Minibinder mutations against a Bacteroides sensor histidine kinase

This site posed a problem of mixed chemistry: a binder had to cover a largely helical surface where leucines and isoleucines lay among charged lysines and glutamates. The target was a putative two-component system sensor histidine kinase from Bacteroides, possibly a single domain of it, and the binder was a four-helix protein of 66 residues. All structures and binding effects described here were predicted, and none was measured.

Target sequence: MLISVTLYAAHTNQARLSLLKPLIKYNTPFSTEISTDSITVWKKLLEPELEEQQHYSLLFQLKLLTVRALITEGYFSLAINKANSMYQKAKEMSYPLGTALSLQAIGNTYLNSSTPLAAIESYKEALEIISKDLMQTNMPRRF

Starting binder: MTLKEAKEKYAEEGSLTAKDIVDVLIEEMKEFTGASDEDEEMMDAIYFLNHMPGPPKLMADYYASQ

Predicted complex (target, then binder):
Amino acid sequence: MLISVTLYAAHTNQARLSLLKPLIKYNTPFSTEISTDSITVWKKLLEPELEEQQHYSLLFQLKLLTVRALITEGYFSLAINKANSMYQKAKEMSYPLGTALSLQAIGNTYLNSSTPLAAIESYKEALEIISKDLMQTNMPRRF
Amino acid sequence: MTLKEAKEKYAEEGSLTAKDIVDVLIEEMKEFTGASDEDEEMMDAIYFLNHMPGPPKLMADYYASQ
Repeated sequence: MLISVTLYAAHTNQARLSLLKPLIKYNTPFSTEISTDSITVWKKLLEPELEEQQHYSLLFQLKLLTVRALITEGYFSLAINKANSMYQKAKEMSYPLGTALSLQAIGNTYLNSSTPLAAIESYKEALEIISKDLMQTNMPRRF
Repeated sequence: MTLKEAKEKYAEEGSLTAKDIVDVLIEEMKEFTGASDEDEEMMDAIYFLNHMPGPPKLMADYYASQ
């Protein structure tokens, strides 16, 4: 049973979130490509609830998955627009993890549209943000 | 590989491999943090960025270049 088919079968957003969280957390490759149509449905069903719950880490990870699906299907202009939109939202929220995830999405789009130097700059900035956050918080090395 | 070397390679060859990109990011983070290759926090950050869902093609290209 494909996870995306199971998410369609779930009847409540809470059930859908419970199925989606492990997929996002573990970066598990899909056995089949997820279409932009499927991602659009997931976005419409889940993003409003994640914003209402202020579950920002999952919200931005869902946004990153949306950008990945657009890249996989070759919609690079739409992918970069979505990635820039999430970047602006993260900056307005002063949310470093969201900013880093947005820069990763931007970098992924550049990498897959034959602009690797621009991708490196985006990835570098994302890593600088994460590195500063880890050093300042004195957090354990592993989660 | 340094960022300068990557720019020179790209200008000459028109492409960078997945390994080139990762090597550049590691060198840039060493300069930014003063960290060594043994700094697991820096390596976790790079791993996080490069192993999010989507880059299986990037890693497949890296392994094919071995």

In the starting model, binder helix 1 rested against target Pro116 and Leu117, helix 2 ran along the target from Ile120 to Lys132, and helix 3 reached target Gln104, Leu127 and Ile130. Each candidate was made from the working design, the best one up to that point, and compared with it.

1. For I21Y with I46Y, the predicted verdict was strongly detrimental. Binder Ile21 in helix 2 had rested on target Ile120, and binder Ile46 in helix 3 on target Leu127. The candidate could not be placed reliably on the target. Tyrosine may have been too bulky or too polar for these aliphatic contacts, though the two mutations were not tested separately.

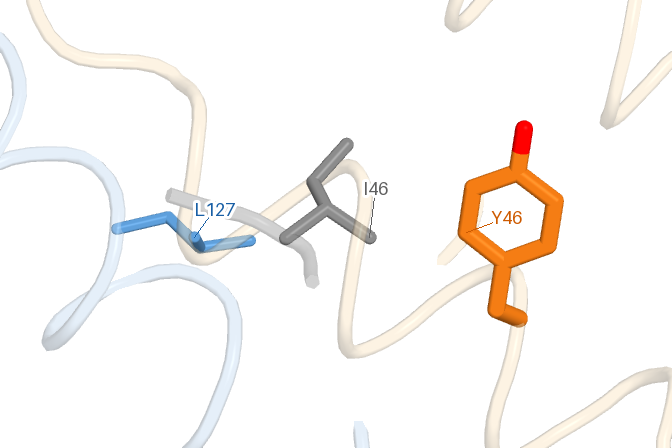
I46Y near target Leu127, with the candidate laid onto the earlier pose, the old side chain in gray, the new one in orange and the target residue in blue. Only one of the repeated predictions is pictured each time, with dashes for its possible hydrogen bonds; the text goes by what most predictions agree on, which may be fewer bonds.

2. Prediction placed the combination of Y10E, L25K and A45G far below the working design. Binder Tyr10 had hydrogen-bonded to the backbone of target Ser114 and covered Pro116 and Leu117. Binder Leu25 had nestled among target Tyr123, Lys124 and Leu127, while binder Ala45 only grazed Leu127 and Ile130. No dependable pose emerged. Charges at two packing positions were a plausible cause, and glycine may also have loosened helix 3.

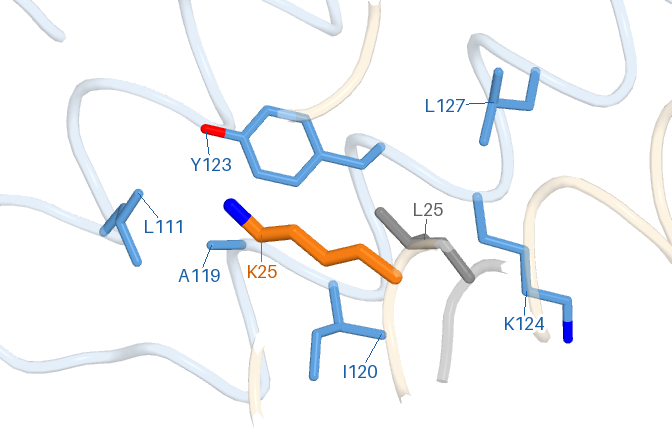
L25K laid onto the earlier pose, among target residues including Ile120, Tyr123, Lys124 and Leu127.

3. The candidate carrying V24M and E40V was predicted to be a much worse binder. Binder Val24 had touched target Ile120, whereas binder Glu40 in helix 3 had no lasting partner on the target. The new binding geometry was uncertain, so contacts could not settle the cause. A longer side chain may have crowded Ile120, or valine may have suited helix 3 less well than glutamate.

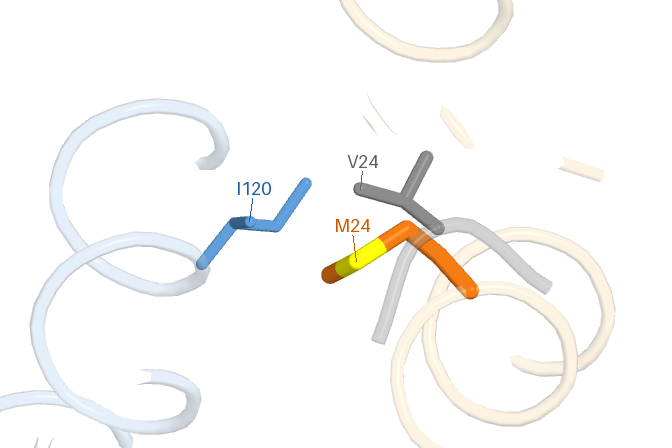
V24M beside target Ile120.

4. Together, I21K and P53E made predicted binding far weaker. Binder Ile21 had lain against target Ile120, and binder Pro53, at the end of helix 3, against target Asn27 and Arg68. Glutamate might in principle have paired with that arginine, but the model found no convincing arrangement. Placing a lysine charge against nonpolar Ile120 was one likely cost.

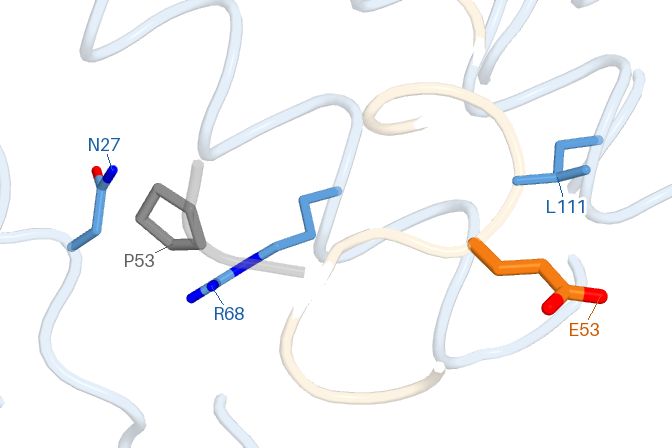
P53E laid onto the earlier pose, with target Asn27, Arg68 and Leu111.

5. The P53N candidate showed essentially unchanged binding in the prediction. Binder residue 53 gave up target Asn27 and Arg68 and settled against Leu64 instead. The proline's contacts therefore seemed replaceable in this pose. With no clear gain, the starting sequence remained the working design.

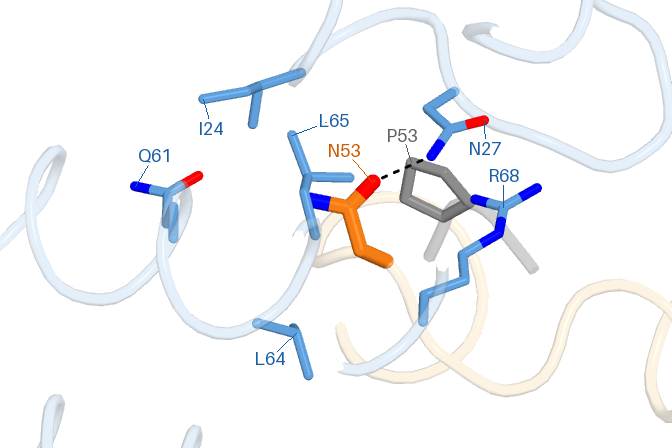
P53N with nearby target residues, including Asn27, Leu64 and Arg68.

6. With A45F, F48M and G54L, the modelled complex seemed far more tightly bound, and all three mutations were carried forward. The binder shifted on the target. Its loop residue 54, which as glycine had only brushed target Arg68, now covered Tyr123 and Leu127. Binder residue 48 moved from target Leu101 and Ile130 to Leu127, while the new Phe45 had no steady partner. Binder Met52 gained target Ile130, and binder Pro55 gained Gln104 and Tyr123, although binder Leu49 and Leu58 lost their packing against Gln104 and Leu111, respectively. Better nonpolar coverage around target Leu127 may have explained the gain, but no single mutation could be credited.

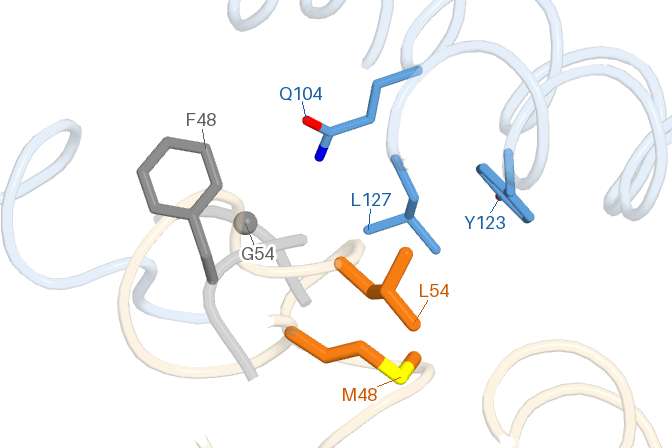
F48M and G54L with target Gln104, Tyr123 and Leu127, the old binder laid onto the new pose.

7. The computed verdict on L3P was severely detrimental. Binder Leu3 had made only glancing contact with target Ile120 and Glu121, yet the candidate had no reliable pose. Because proline lacks the backbone amide hydrogen and restricts backbone geometry, disturbance of binder helix 1 seemed a likelier cause than the loss of those light contacts.

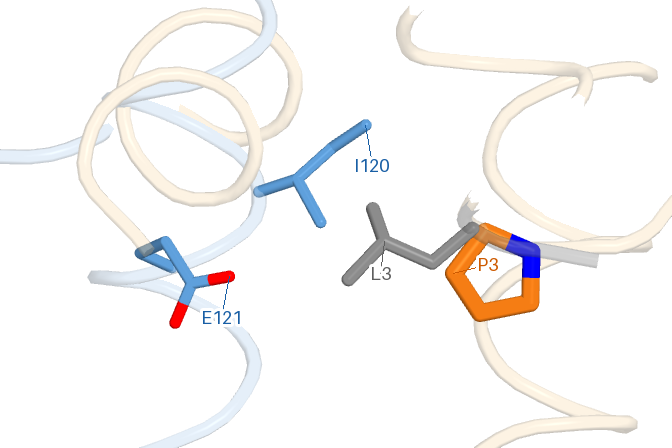
L3P laid onto the earlier pose, near target Ile120 and Glu121.

8. Modelling put M52E far below the working design. Binder Met52 had lain across target Leu127 and Ile130, whereas the glutamate merely skimmed Asn27. The pose moved, separating binder Pro55 from target Gln104 and binder Pro56 from target Asn27. A carboxylate is costly to strip of water, which probably made it a poor match for the hydrocarbon patch that methionine had covered.

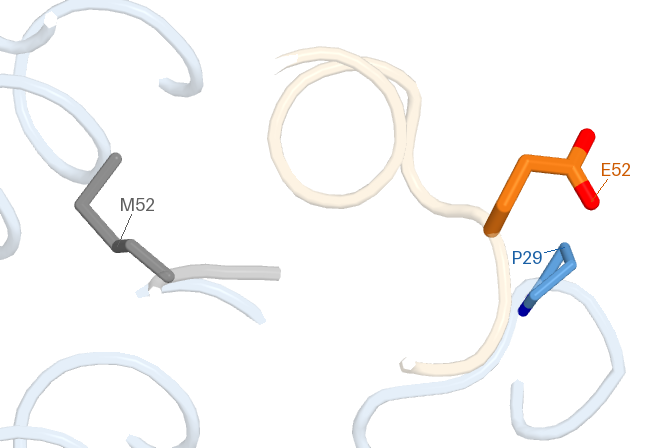
M52E near target Pro29, with the old binder laid onto the new pose.

9. The combination of I21T, M29I and M52F was expected to give a much poorer binder. All three original binder residues had made packing contacts: Ile21 with target Ile120, Met29 with Leu127 and Glu128, and Met52 with Leu127 and Ile130. The candidate could not be positioned with confidence. Threonine offered less nonpolar surface, and the branched and aromatic replacements may have fitted less readily than flexible methionines.

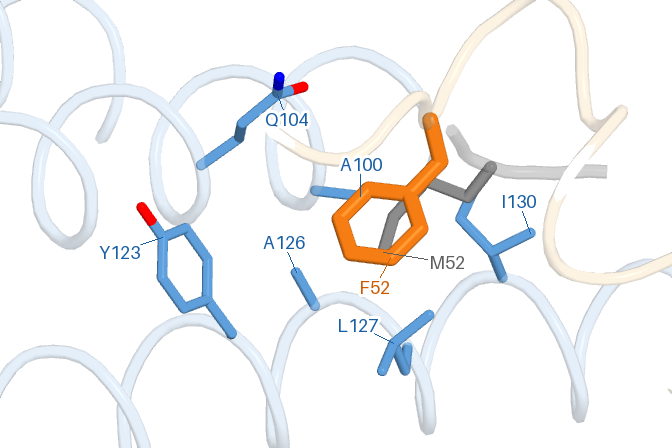
M52F among target residues including Gln104, Tyr123, Leu127 and Ile130.

10. L25I with E38D made computed binding weaker. Binder Leu25 had reached target Tyr123, Lys124 and Leu127, but isoleucine kept only Tyr123. Binder residue 38, in a loop, had no persistent target contact in either form. The contacts thus pointed to position 25, where branching nearer the backbone seemed to spoil the fit, although the mutation was not tested alone.

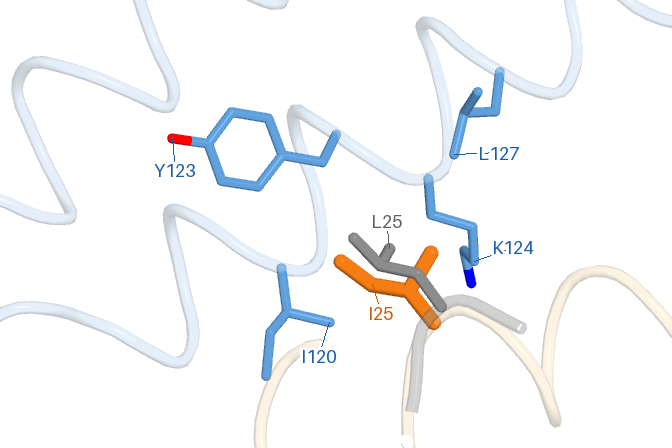
L25I with target Ile120, Tyr123, Lys124 and Leu127.

11. The candidate with M48F and P56K showed greatly reduced binding in the model. Restoring phenylalanine at binder position 48 removed its contact with target Leu127, and binder residue 56 in helix 4 moved from target Asn27 and Thr28 to Phe30. As the pose shifted, binder Met52, Leu54 and Pro55 lost target Ile130, Leu127 and Gln104, respectively. The rigid ring may have been incompatible with the arrangement that helix 3 had adopted.

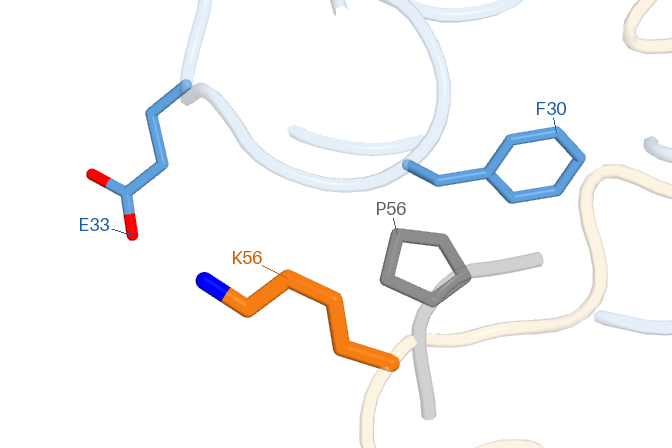
P56K with target Phe30 and Glu33, the old binder laid onto the new pose.

12. With T33L and N50L, the predicted complex seemed much more tightly bound, and both mutations entered the working design. Binder Thr33 had scarcely reached target Ser131, whereas leucine met Met135. Binder Asn50 had lacked a steady partner, whereas leucine met target Leu127. The pose shifted again, bringing binder Phe45 onto target Leu134 and Met135 and binder Leu49 onto Ile130, while binder Leu54 left Leu127 and binder Pro56 left Thr28. The pair probably helped by extending nonpolar coverage farther along the target helix.

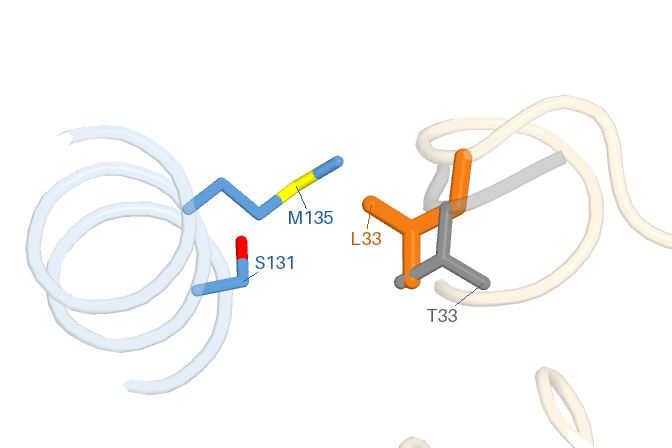
T33L beside target Ser131 and Met135.

13. For V24I, the predicted effect was inconsequential, and valine was retained. Both side chains at binder position 24 leaned on target Ile120. The extra carbon found no new partner, which suggested that either compact, branched residue could serve there.

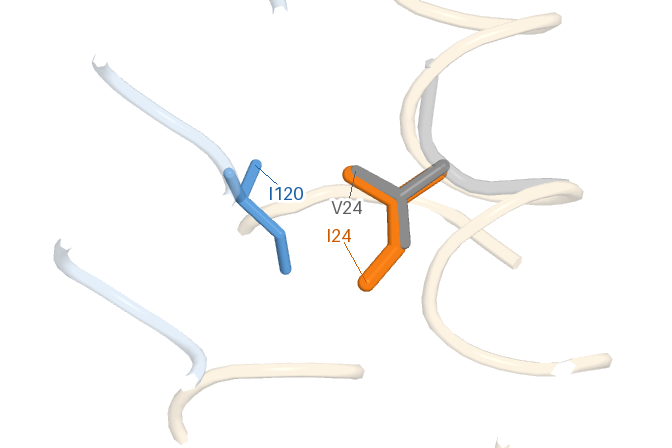
V24I beside target Ile120.

14. The calculation ranked L25F with E28V far beneath the working design. Binder Leu25 had by then sat among target Ile120, Tyr123, Lys124 and Leu127, and binder Glu28 had lain along Lys124 and formed a salt bridge with it. No trustworthy pose was obtained. Phenylalanine may have overfilled a space suited to leucine, and valine could not supply the charge pair. Either or both could have mattered.

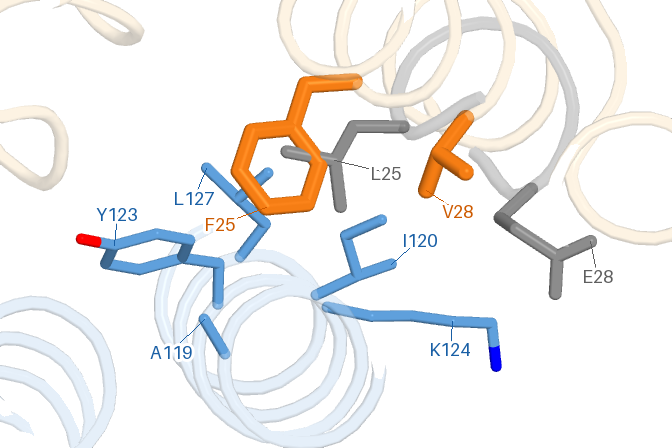
L25F and E28V with target residues including Ile120, Tyr123, Lys124 and Leu127.

15. P53I was predicted to give a better binder and was carried forward. In the current pose, binder Pro53 had contacted target Ala126, Leu127 and Ile130, with a hydrogen bond from its backbone to Gln104. Isoleucine preserved that bond and exchanged the Ile130 contact for packing against Gln104, while binder Pro55 gained target Leu111. A larger aliphatic side chain apparently suited these surroundings, which differed from those where asparagine had been neutral in candidate 5.

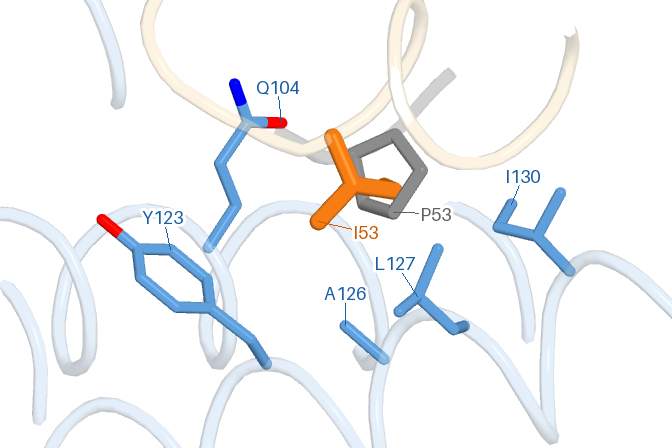
P53I with target Gln104, Tyr123, Ala126, Leu127 and Ile130.

16. Combining Y10S, M29W and L58F made modelled binding much weaker. Serine at binder position 10 lost the hydrogen bond to target Ser114 and the contact with Pro116, and only grazed Leu117. Binder Trp29 kept target Leu127 but not Glu128, while binder Phe58 pressed more closely on Leu111. Elsewhere, binder Leu25 lost target Lys124 and Leu127, and binder Phe45 lost Ser131. New contacts from binder Ile21, Leu49 and the Met52 backbone apparently could not offset the losses along helices 1 and 2.

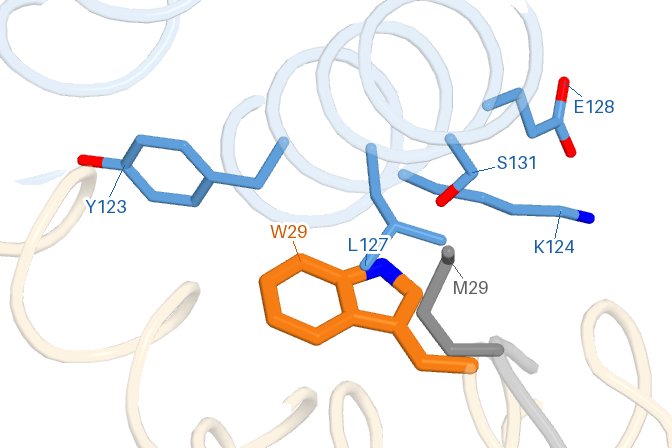
M29W with target Tyr123, Lys124, Leu127, Glu128 and Ser131.

17. The P56K candidate showed about the same predicted binding, so proline stayed. Either residue at binder position 56 rested against target Asn27, a polar loop residue that seemed to tolerate a neighbouring charge. This hinted that M48F had been the more damaging mutation in candidate 11, although the pose and sequence had changed since then.

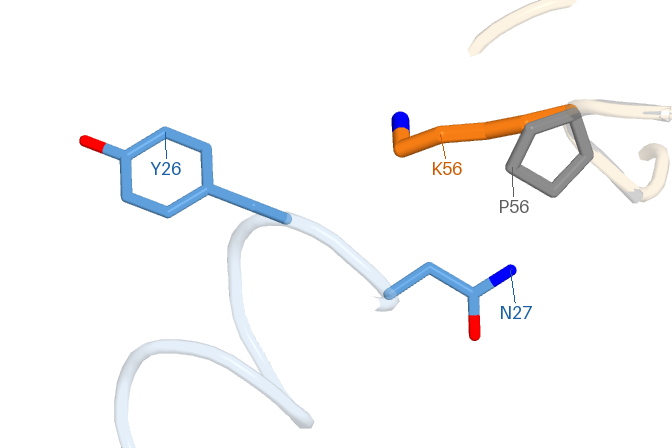
P56K beside target Tyr26 and Asn27.

18. With M29W, E41D and L58A, the computed complex seemed far more loosely bound. Binder Trp29 kept target Leu127 and Glu128 and added Ser131. Binder residue 41 lost a faint contact with target Arg141, and binder residue 58 still only brushed Leu111. Binder Ile21 and Ile53 gained contacts, but binder Phe32, Leu50 and Pro55 lost target Lys132, Leu127 and Tyr123, respectively. As in candidate 16, the large indole may have displaced its neighbours, though M29W was never tested alone.

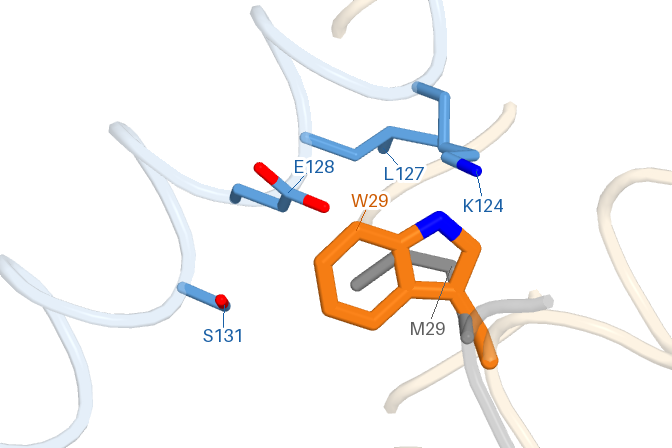
M29W with target Lys124, Leu127, Glu128 and Ser131.

The best design overall was candidate 15, which carried T33L, A45F, F48M, N50L, P53I and G54L. It was predicted to bind far better than the start, and its interface was modelled with confidence.

Final binder: MTLKEAKEKYAEEGSLTAKDIVDVLIEEMKEFLGASDEDEEMMDFIYMLLHMILPPKLMADYYASQ

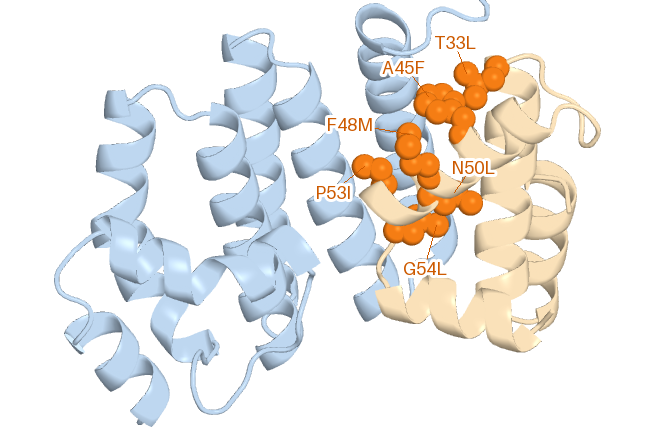
The whole final complex, with the target in pale blue, the binder in pale orange and the side chains that differ from the start as orange spheres.

The predictions favored continuous nonpolar coverage of the target from Pro116 to Met135, centred on Leu127. On binder helix 2, this meant compact aliphatic residues at 21 and 24 against target Ile120, leucine at 25, and methionine at 29 against Leu127, with binder Phe32 lying on target Glu128 and Lys132. On binder helix 3 and the following loop, it meant sizeable hydrophobic residues: Phe45 against target Leu134 and Met135, Leu49 and Met52 against Ile130, Leu50 and Ile53 against Leu127, and Leu54 and Pro55 against Tyr123. Binder Leu33 and Met48 arrived in favorable combinations but were not among the main final contacts.

The favored design also kept polar links from binder Tyr10 to the backbone of target Ser114, from binder Glu28 to target Lys124, and from the backbone of binder Ile53 to target Gln104. As single mutations, V24I and P56K were tolerated, whereas proline at binder position 3 and glutamate at 52 were strongly disfavored. On the less certain evidence of combined mutations, the predictions also argued against replacing binder Tyr10 with a small or charged residue, putting polar or charged groups at 21, changing the shape or charge of Leu25, and introducing aromatic rings at 21, 29, 46 or 52.